# A minibinder at the strand edge of Rothia precorrin-2 dehydrogenase

The starting design was a helical minibinder of 85 residues that laid one loop along a β-strand of its target, precorrin-2 dehydrogenase from Rothia. All structures and binding effects described here were predicted by a model, and none was measured at the bench.

Target sequence: MLPFALHCENRPVLVVGGGQVATRRCQVLVEAGALVTVVAPELSHGLLELAQAGKLTWVHRGFSTEDVDAAWLVFALTDSATVQAEVAEVCEAKKTWCSVGGQPALSSFWSMAHTEHEGVTVAVSAGGRPRLAKRLKEKASEWLRGELGS

Starting design: GAEELLERLQREFSKLGISAGPYYIKQKLASEGISEDEIAEILEDMLEHPEKYPGFGFTPEERKANPEYAAAIRRLLEELRRKRQ

Backbone model:
Amino acid sequence: MLPFALHCENRPVLVVGGGQVATRRCQVLVEAGALVTVVAPELSHGLLELAQAGKLTWVHRGFSTEDVDAAWLVFALTDSATVQAEVAEVCEAKKTWCSVGGQPALSSFWSMAHTEHEGVTVAVSAGGRPRLAKRLKEKASEWLRGELGS
Amino acid sequence: GAEELLERLQREFSKLGISAGPYYIKQKLASEGISEDEIAEILEDMLEHPEKYPGFGFTPEERKANPEYAAAIRRLLEELRRKRQ
Repeated sequence: MLPFALHCENRPVLVVGGGQVATRRCQVLVEAGALVTVVAPELSHGLLELAQAGKLTWVHRGFSTEDVDAAWLVFALTDSATVQAEVAEVCEAKKTWCSVGGQPALSSFWSMAHTEHEGVTVAVSAGGRPRLAKRLKEKASEWLRGELGS
Repeated sequence: GAEELLERLQREFSKLGISAGPYYIKQKLASEGISEDEIAEILEDMLEHPEKYPGFGFTPEERKANPEYAAAIRRLLEELRRKRQ
């Protein structure tokens, strides 16, 4: 596992799915300045609000293989195992980094537990142990605030 | 020229089911070879005359009623102007 910090400003990112998990992911991506496109037949209320506010683009349908072509990163965040596997397979064929929600084995990258204070980021990857990653991230947050004087 | 392109893009967005944010519109215009100065003029026109742009997804009335969409256009305009310095 190699850790990276990505500059997402003005980079196209694809999110497949319109539910609550997709909503939370899109909020983070929009805040990071990514150009988010959500592909889903329907959106949660939170995602619809983001689209209506012009903060992301909504494509009113299911996933199509061509949707990957412009994206730097892809997040598959549907409740359909068939769609999740299809997105992962297409991304592999097109050499595009893909995170598949709830399926780390299908994902070519993982998000990491992280904390930020005064422009410093500390991120933790604990090899698929989410409780350990959360605990270490919380310790890192306390440590980081102490080092930077809050 | 640019009016014909904008009409074509709006028809395309409607056909493909795209409800576009301002940044998506900017990227699409840039991919068609439109300069950042012309893109800024188009975005300003969208703020002043939203009724001229019915095909970018949400209706002109929906965009006009949503101050956050207008704010998104203004933020993008600020970014385009900073790059021109």

Binder G17 and S19 paired backbone to backbone with target H60 and W58, respectively, and the G21 backbone hydrogen-bonded to target T57. In the following helix, P22 met target G54, Y24 met T57, and Y23 and Q27 rested on L35. Binder F58, N66, E68 and Y69 gathered around target A51 to K55, where a helix ended in a turn.

## The loop along the target strand

The first variant carried G21Y, at the glycine bonded to target T57. It ranked far lower than the starting design, and the model could not place it reliably. The backbone probably approached the target too closely here to leave room for a ring.

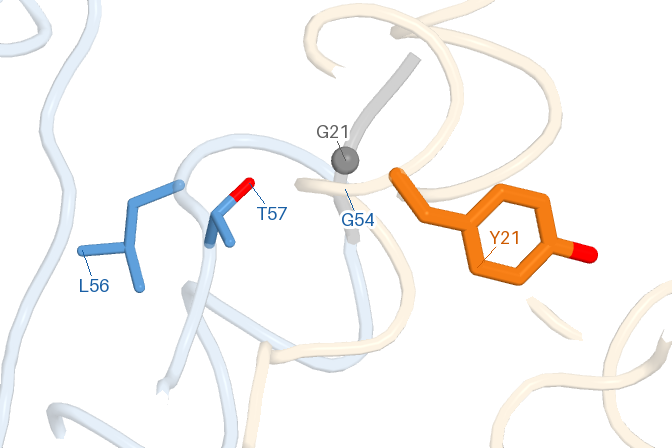
G21Y overlaid on the earlier pose, with the old residue gray, the new side chain orange, and target G54, L56 and T57 blue. The close-ups each come from a single predicted structure, whose polar contacts are dashed; only those that persist from model to model count as bonds in the text.

S19D replaced a serine that both paired with target W58 and hydrogen-bonded to H60. Predicted affinity decreased sharply, and no dependable binding mode emerged. Aspartate lacks serine's hydroxyl donor, and its charge may have been costly to shield from water beside the paired backbones.

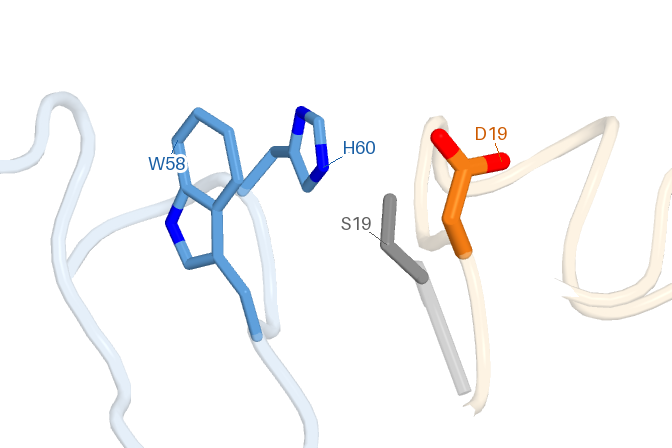
S19D superposed on the earlier pose, beside target W58 and H60.

G17K put a side chain on a residue that had touched target H60 only through a backbone hydrogen bond. The calculation favored it, and it became the incumbent, the design on which further replacements were made. K17 kept the bond and also lay against H60, while binder F58 gained contact with target W58. The lysine's methylenes plausibly covered histidine surface that glycine could not reach.

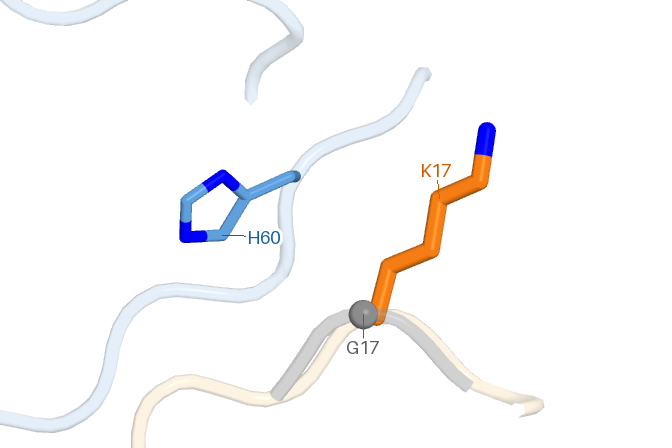
G17K next to target H60.

## The target's helix end and the binder scaffold

I73F changed a residue in the binder's sixth helix that had no persistent contact with the target. This variant ranked lower than the incumbent. F73 made no lasting contact either, but binder A72 now reached target G54 and F58 lost W58, suggesting that the larger ring had shifted nearby packing.

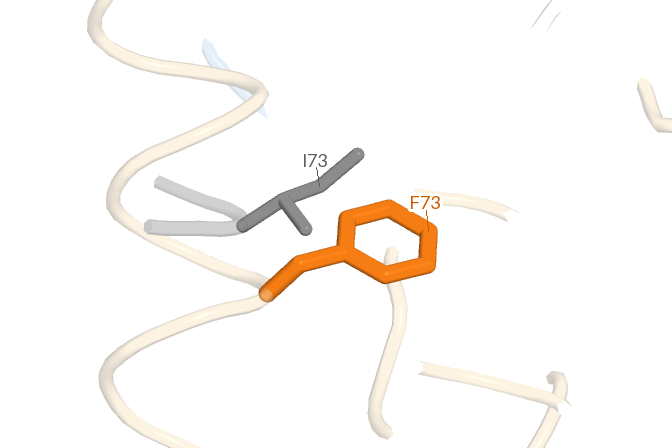
I73F, with no target residue near enough to show.

In the same helix, E68Y replaced a glutamate that rested on target A53. It was predicted to impair binding severely, and the complex became uncertain. A rigid ring may have fitted the helix end poorly, and losing the negative charge near target K55, a salt-bridge partner in the starting design, may also have mattered.

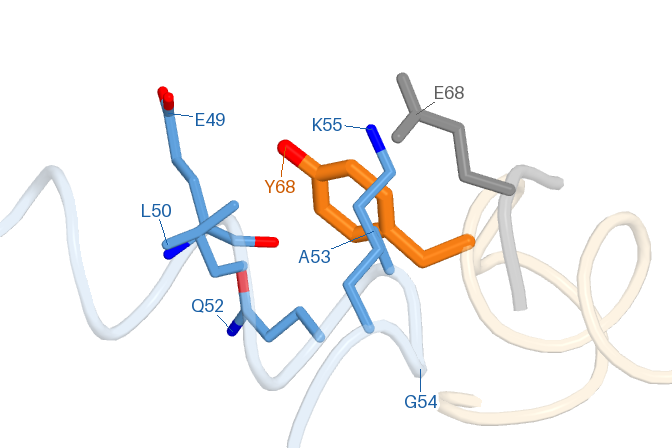
E68Y on the earlier pose, with target Q52, A53, G54 and K55 among the residues drawn.

K26R, A40I and P54A came together, in the binder's second, third and fourth helices, all at sites without sustained target contact. The variant was superior by the score, and all three joined K17 in the incumbent. The new residues also stayed off the interface. Elsewhere, binder S19 gained packing against target H60, while F58 lost W58 and N66 lost its hydrogen bond to the Q52 backbone. These contacts did not explain the gain. An effect on the binder's fold was possible, but no single replacement could be credited.

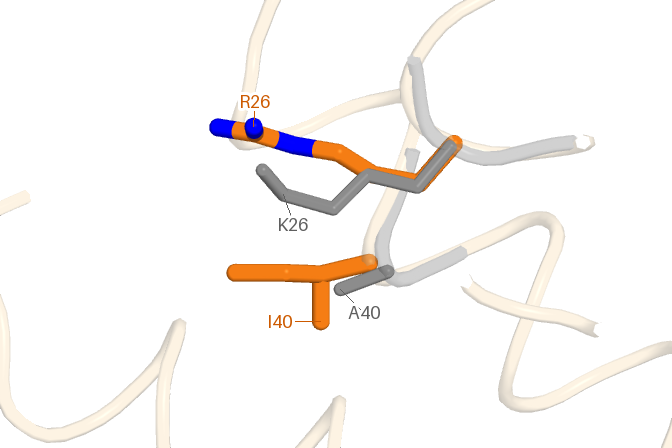
K26R and A40I, with no target residue within drawing range.

Y69N exchanged the binder tyrosine lying across target A53 and G54 for a short amide. The calculation strongly disfavored it and gave no trustworthy placement. Alanine and glycine leave a shallow surface with accessible backbone, which an aromatic ring can cover and asparagine probably could not.

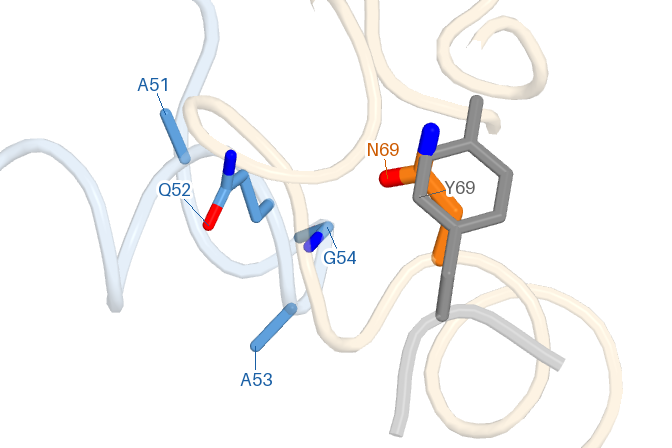
Y69N laid over the earlier pose, facing target A51, Q52, A53 and G54.

## Across the strand and the adjoining turn

The next variant combined K17G, P22Y and Y69N, at residues touching target H60, G54 and the A53–G54 pair, respectively. It ranked far below the incumbent, with no well-defined complex. Y69N had been enough for a large loss on its own, so little could be learned about P22Y.

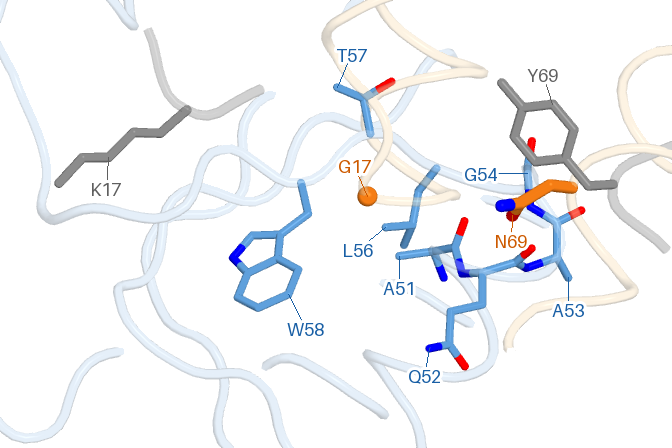
Y69N and K17G on the earlier pose, with target residues including A53, G54, T57 and W58.

K17S and I18F, at binder residues contacting target H60 and V59, were then combined with Y69N over A53 and G54. Predicted affinity fell steeply, and the binder's position was unresolved. Loss of the tyrosine was again a sufficient explanation, leaving the effects of the two loop replacements unknown.

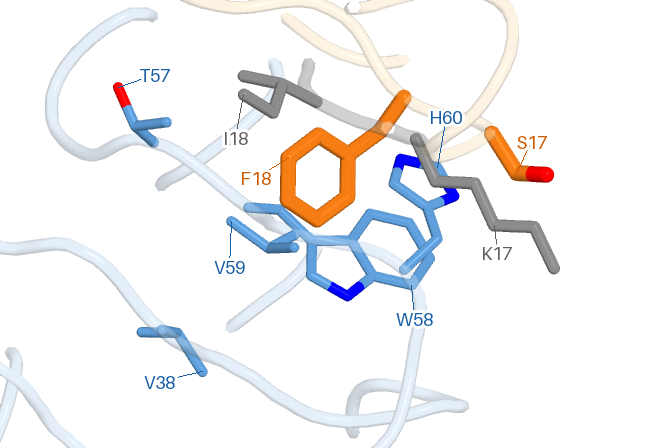
I18F and K17S overlaid on the earlier pose, near target V38, T57, W58, V59 and H60.

G21A added just a methyl group to the glycine whose backbone bonded to target T57. The variant was far inferior by the score and could not be placed with confidence. With alanine faring like tyrosine, the position seemed to need glycine itself, either for close approach or for backbone angles that other residues adopt reluctantly.

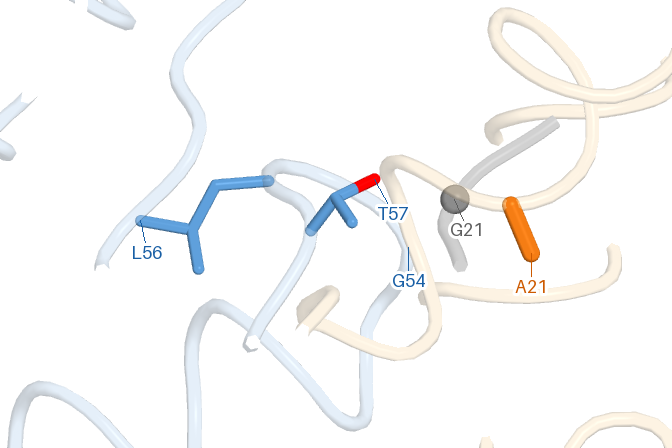
G21A superposed on the earlier pose, by target G54, L56 and T57.

I18M swapped the binder isoleucine against target V59 for another hydrophobic residue. It was predicted to impair binding greatly, leaving no reliable contacts to inspect. Isoleucine is β-branched and suits an extended backbone, so the more flexible methionine may have supported the pairing less well.

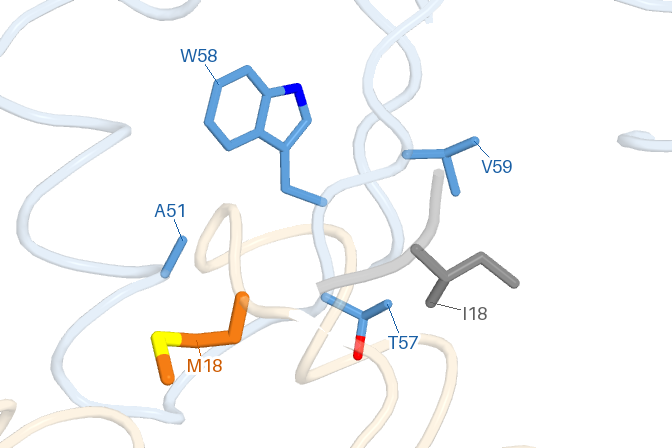
I18M on the earlier pose, with target A51, T57, W58 and V59.

S19T, G21L and F58L together altered the serine at target W58 and H60, the glycine at T57, and the phenylalanine on A51 and Q52. The combination was heavily disfavored by the calculation and yielded no convincing arrangement. The other replacements of G21 made that leucine a likely contributor, although the three effects could not be separated.

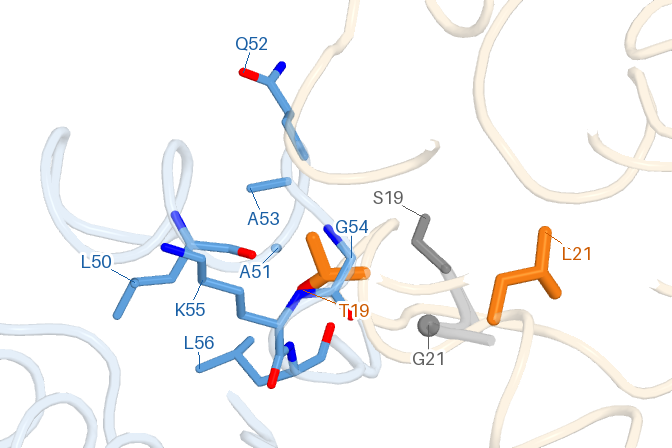
S19T and G21L laid onto the earlier pose, with target L50 through L56.

F58Q, made alone, put a polar amide in place of the binder ring covering target A51 and Q52. Predicted affinity decreased markedly, and the model settled on no clear pose. As with Y69, a broad aromatic face probably suited the end of the target helix better than a flexible, well-hydrated group.

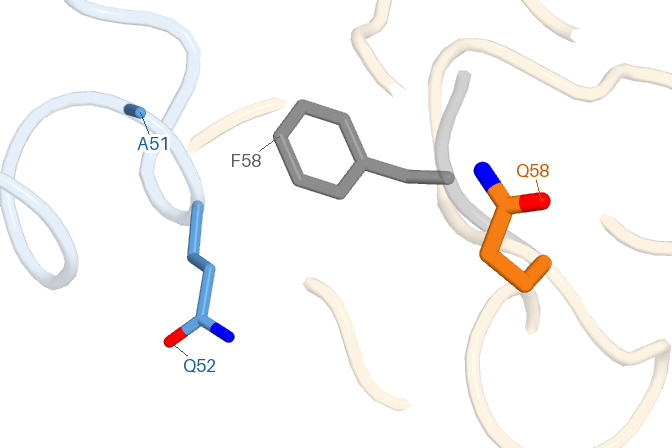
F58Q overlaid on the earlier pose, against target A51 and Q52.

## Around target H60 and across to the turn

L16E changed a leucine in the binder's first helix that only grazed target V59 and R61. It was predicted to improve binding, and E16 was carried into the incumbent. The glutamate made equally marginal contact with the same pair, so direct packing did not account for the result. Longer-range attraction to R61 or better solvation at the rim might have helped, but no salt bridge was seen.

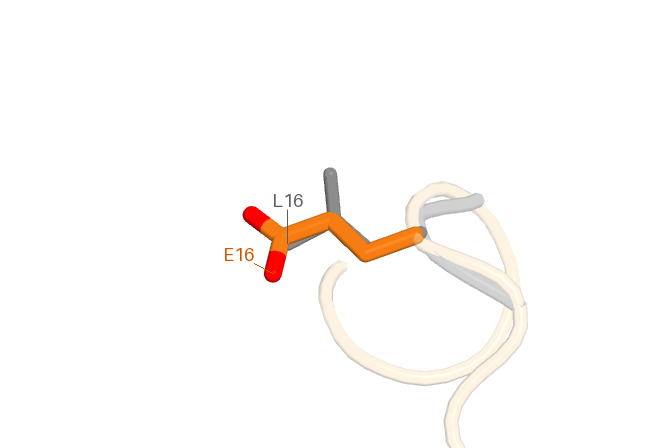
L16E, with no target residue close enough to be drawn.

K17G restored the original glycine where lysine had both paired with and leaned on target H60. The reversion ranked lower, so K17 stayed. The backbone bond survived, but the packing from this position onto H60 disappeared, while binder Y23 regained target L35. This mirrored G17K and supported the inference that the lysine side chain itself contributed.

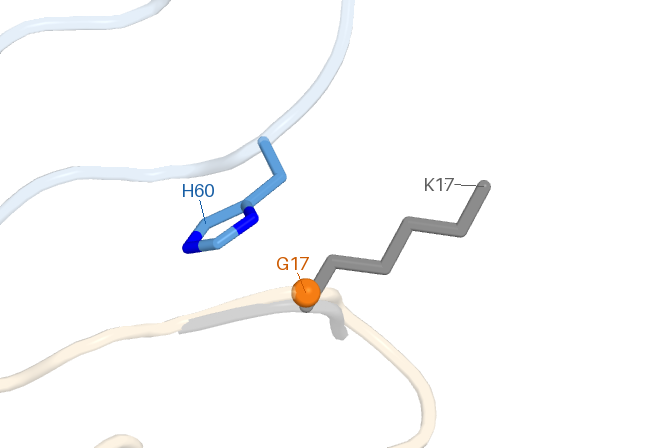
K17G beside target H60.

K17S, I40A and Y69N replaced the lysine at target H60, a scaffold isoleucine away from the interface, and the tyrosine over target A53 and G54. The variant ranked far lower and had no credible placement. Every variant containing Y69N had behaved this way, so the result said little about S17 or A40.

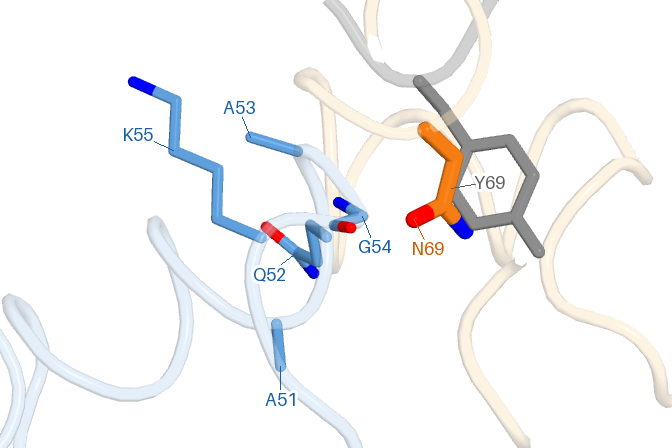
Y69N on the earlier pose, with target A51 through K55.

## The interface as a whole

The best design carried L16E, G17K, K26R, A40I and P54A. It ranked far higher than the starting design, and its interface was predicted with confidence.

Final design: GAEELLERLQREFSKEKISAGPYYIRQKLASEGISEDEIIEILEDMLEHPEKYAGFGFTPEERKANPEYAAAIRRLLEELRRKRQ

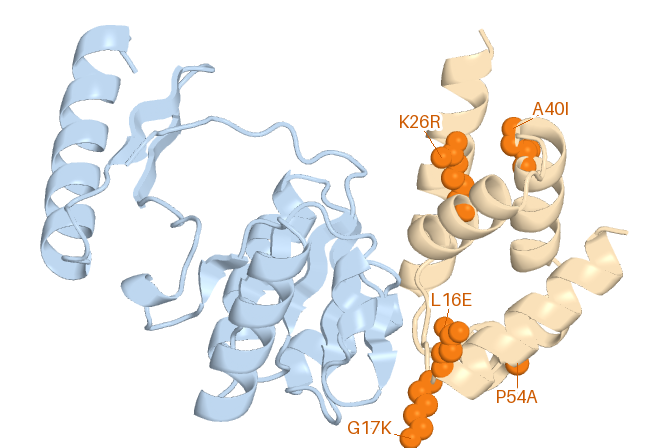
The final complex, with the target pale blue, the binder pale orange, and side chains that differ from the start as orange spheres.

Along the target strand from T57 to H60, the predictions favored a closely paired binder loop, with glycine at 21, a small hydroxyl-bearing serine at 19 and a long side chain, here lysine, at 17 to cover H60. Isoleucine was preferred to methionine at 18, although it was not among the steady contacts of the final model. At the rim, glutamate was preferred to leucine at 16, while scaffold residues R26, I40 and A54 were supported only as a group.

Over target A51 to G54, the predictions favored aromatic rings at binder 58 and 69, with glutamate rather than tyrosine at 68. Binder P22, Y24, Q27 and N66 completed the interface, but none was varied alone. The changes to avoid, by these calculations, were adding a side chain at 21, placing aspartate at 19, and trading either aromatic ring for a polar amide.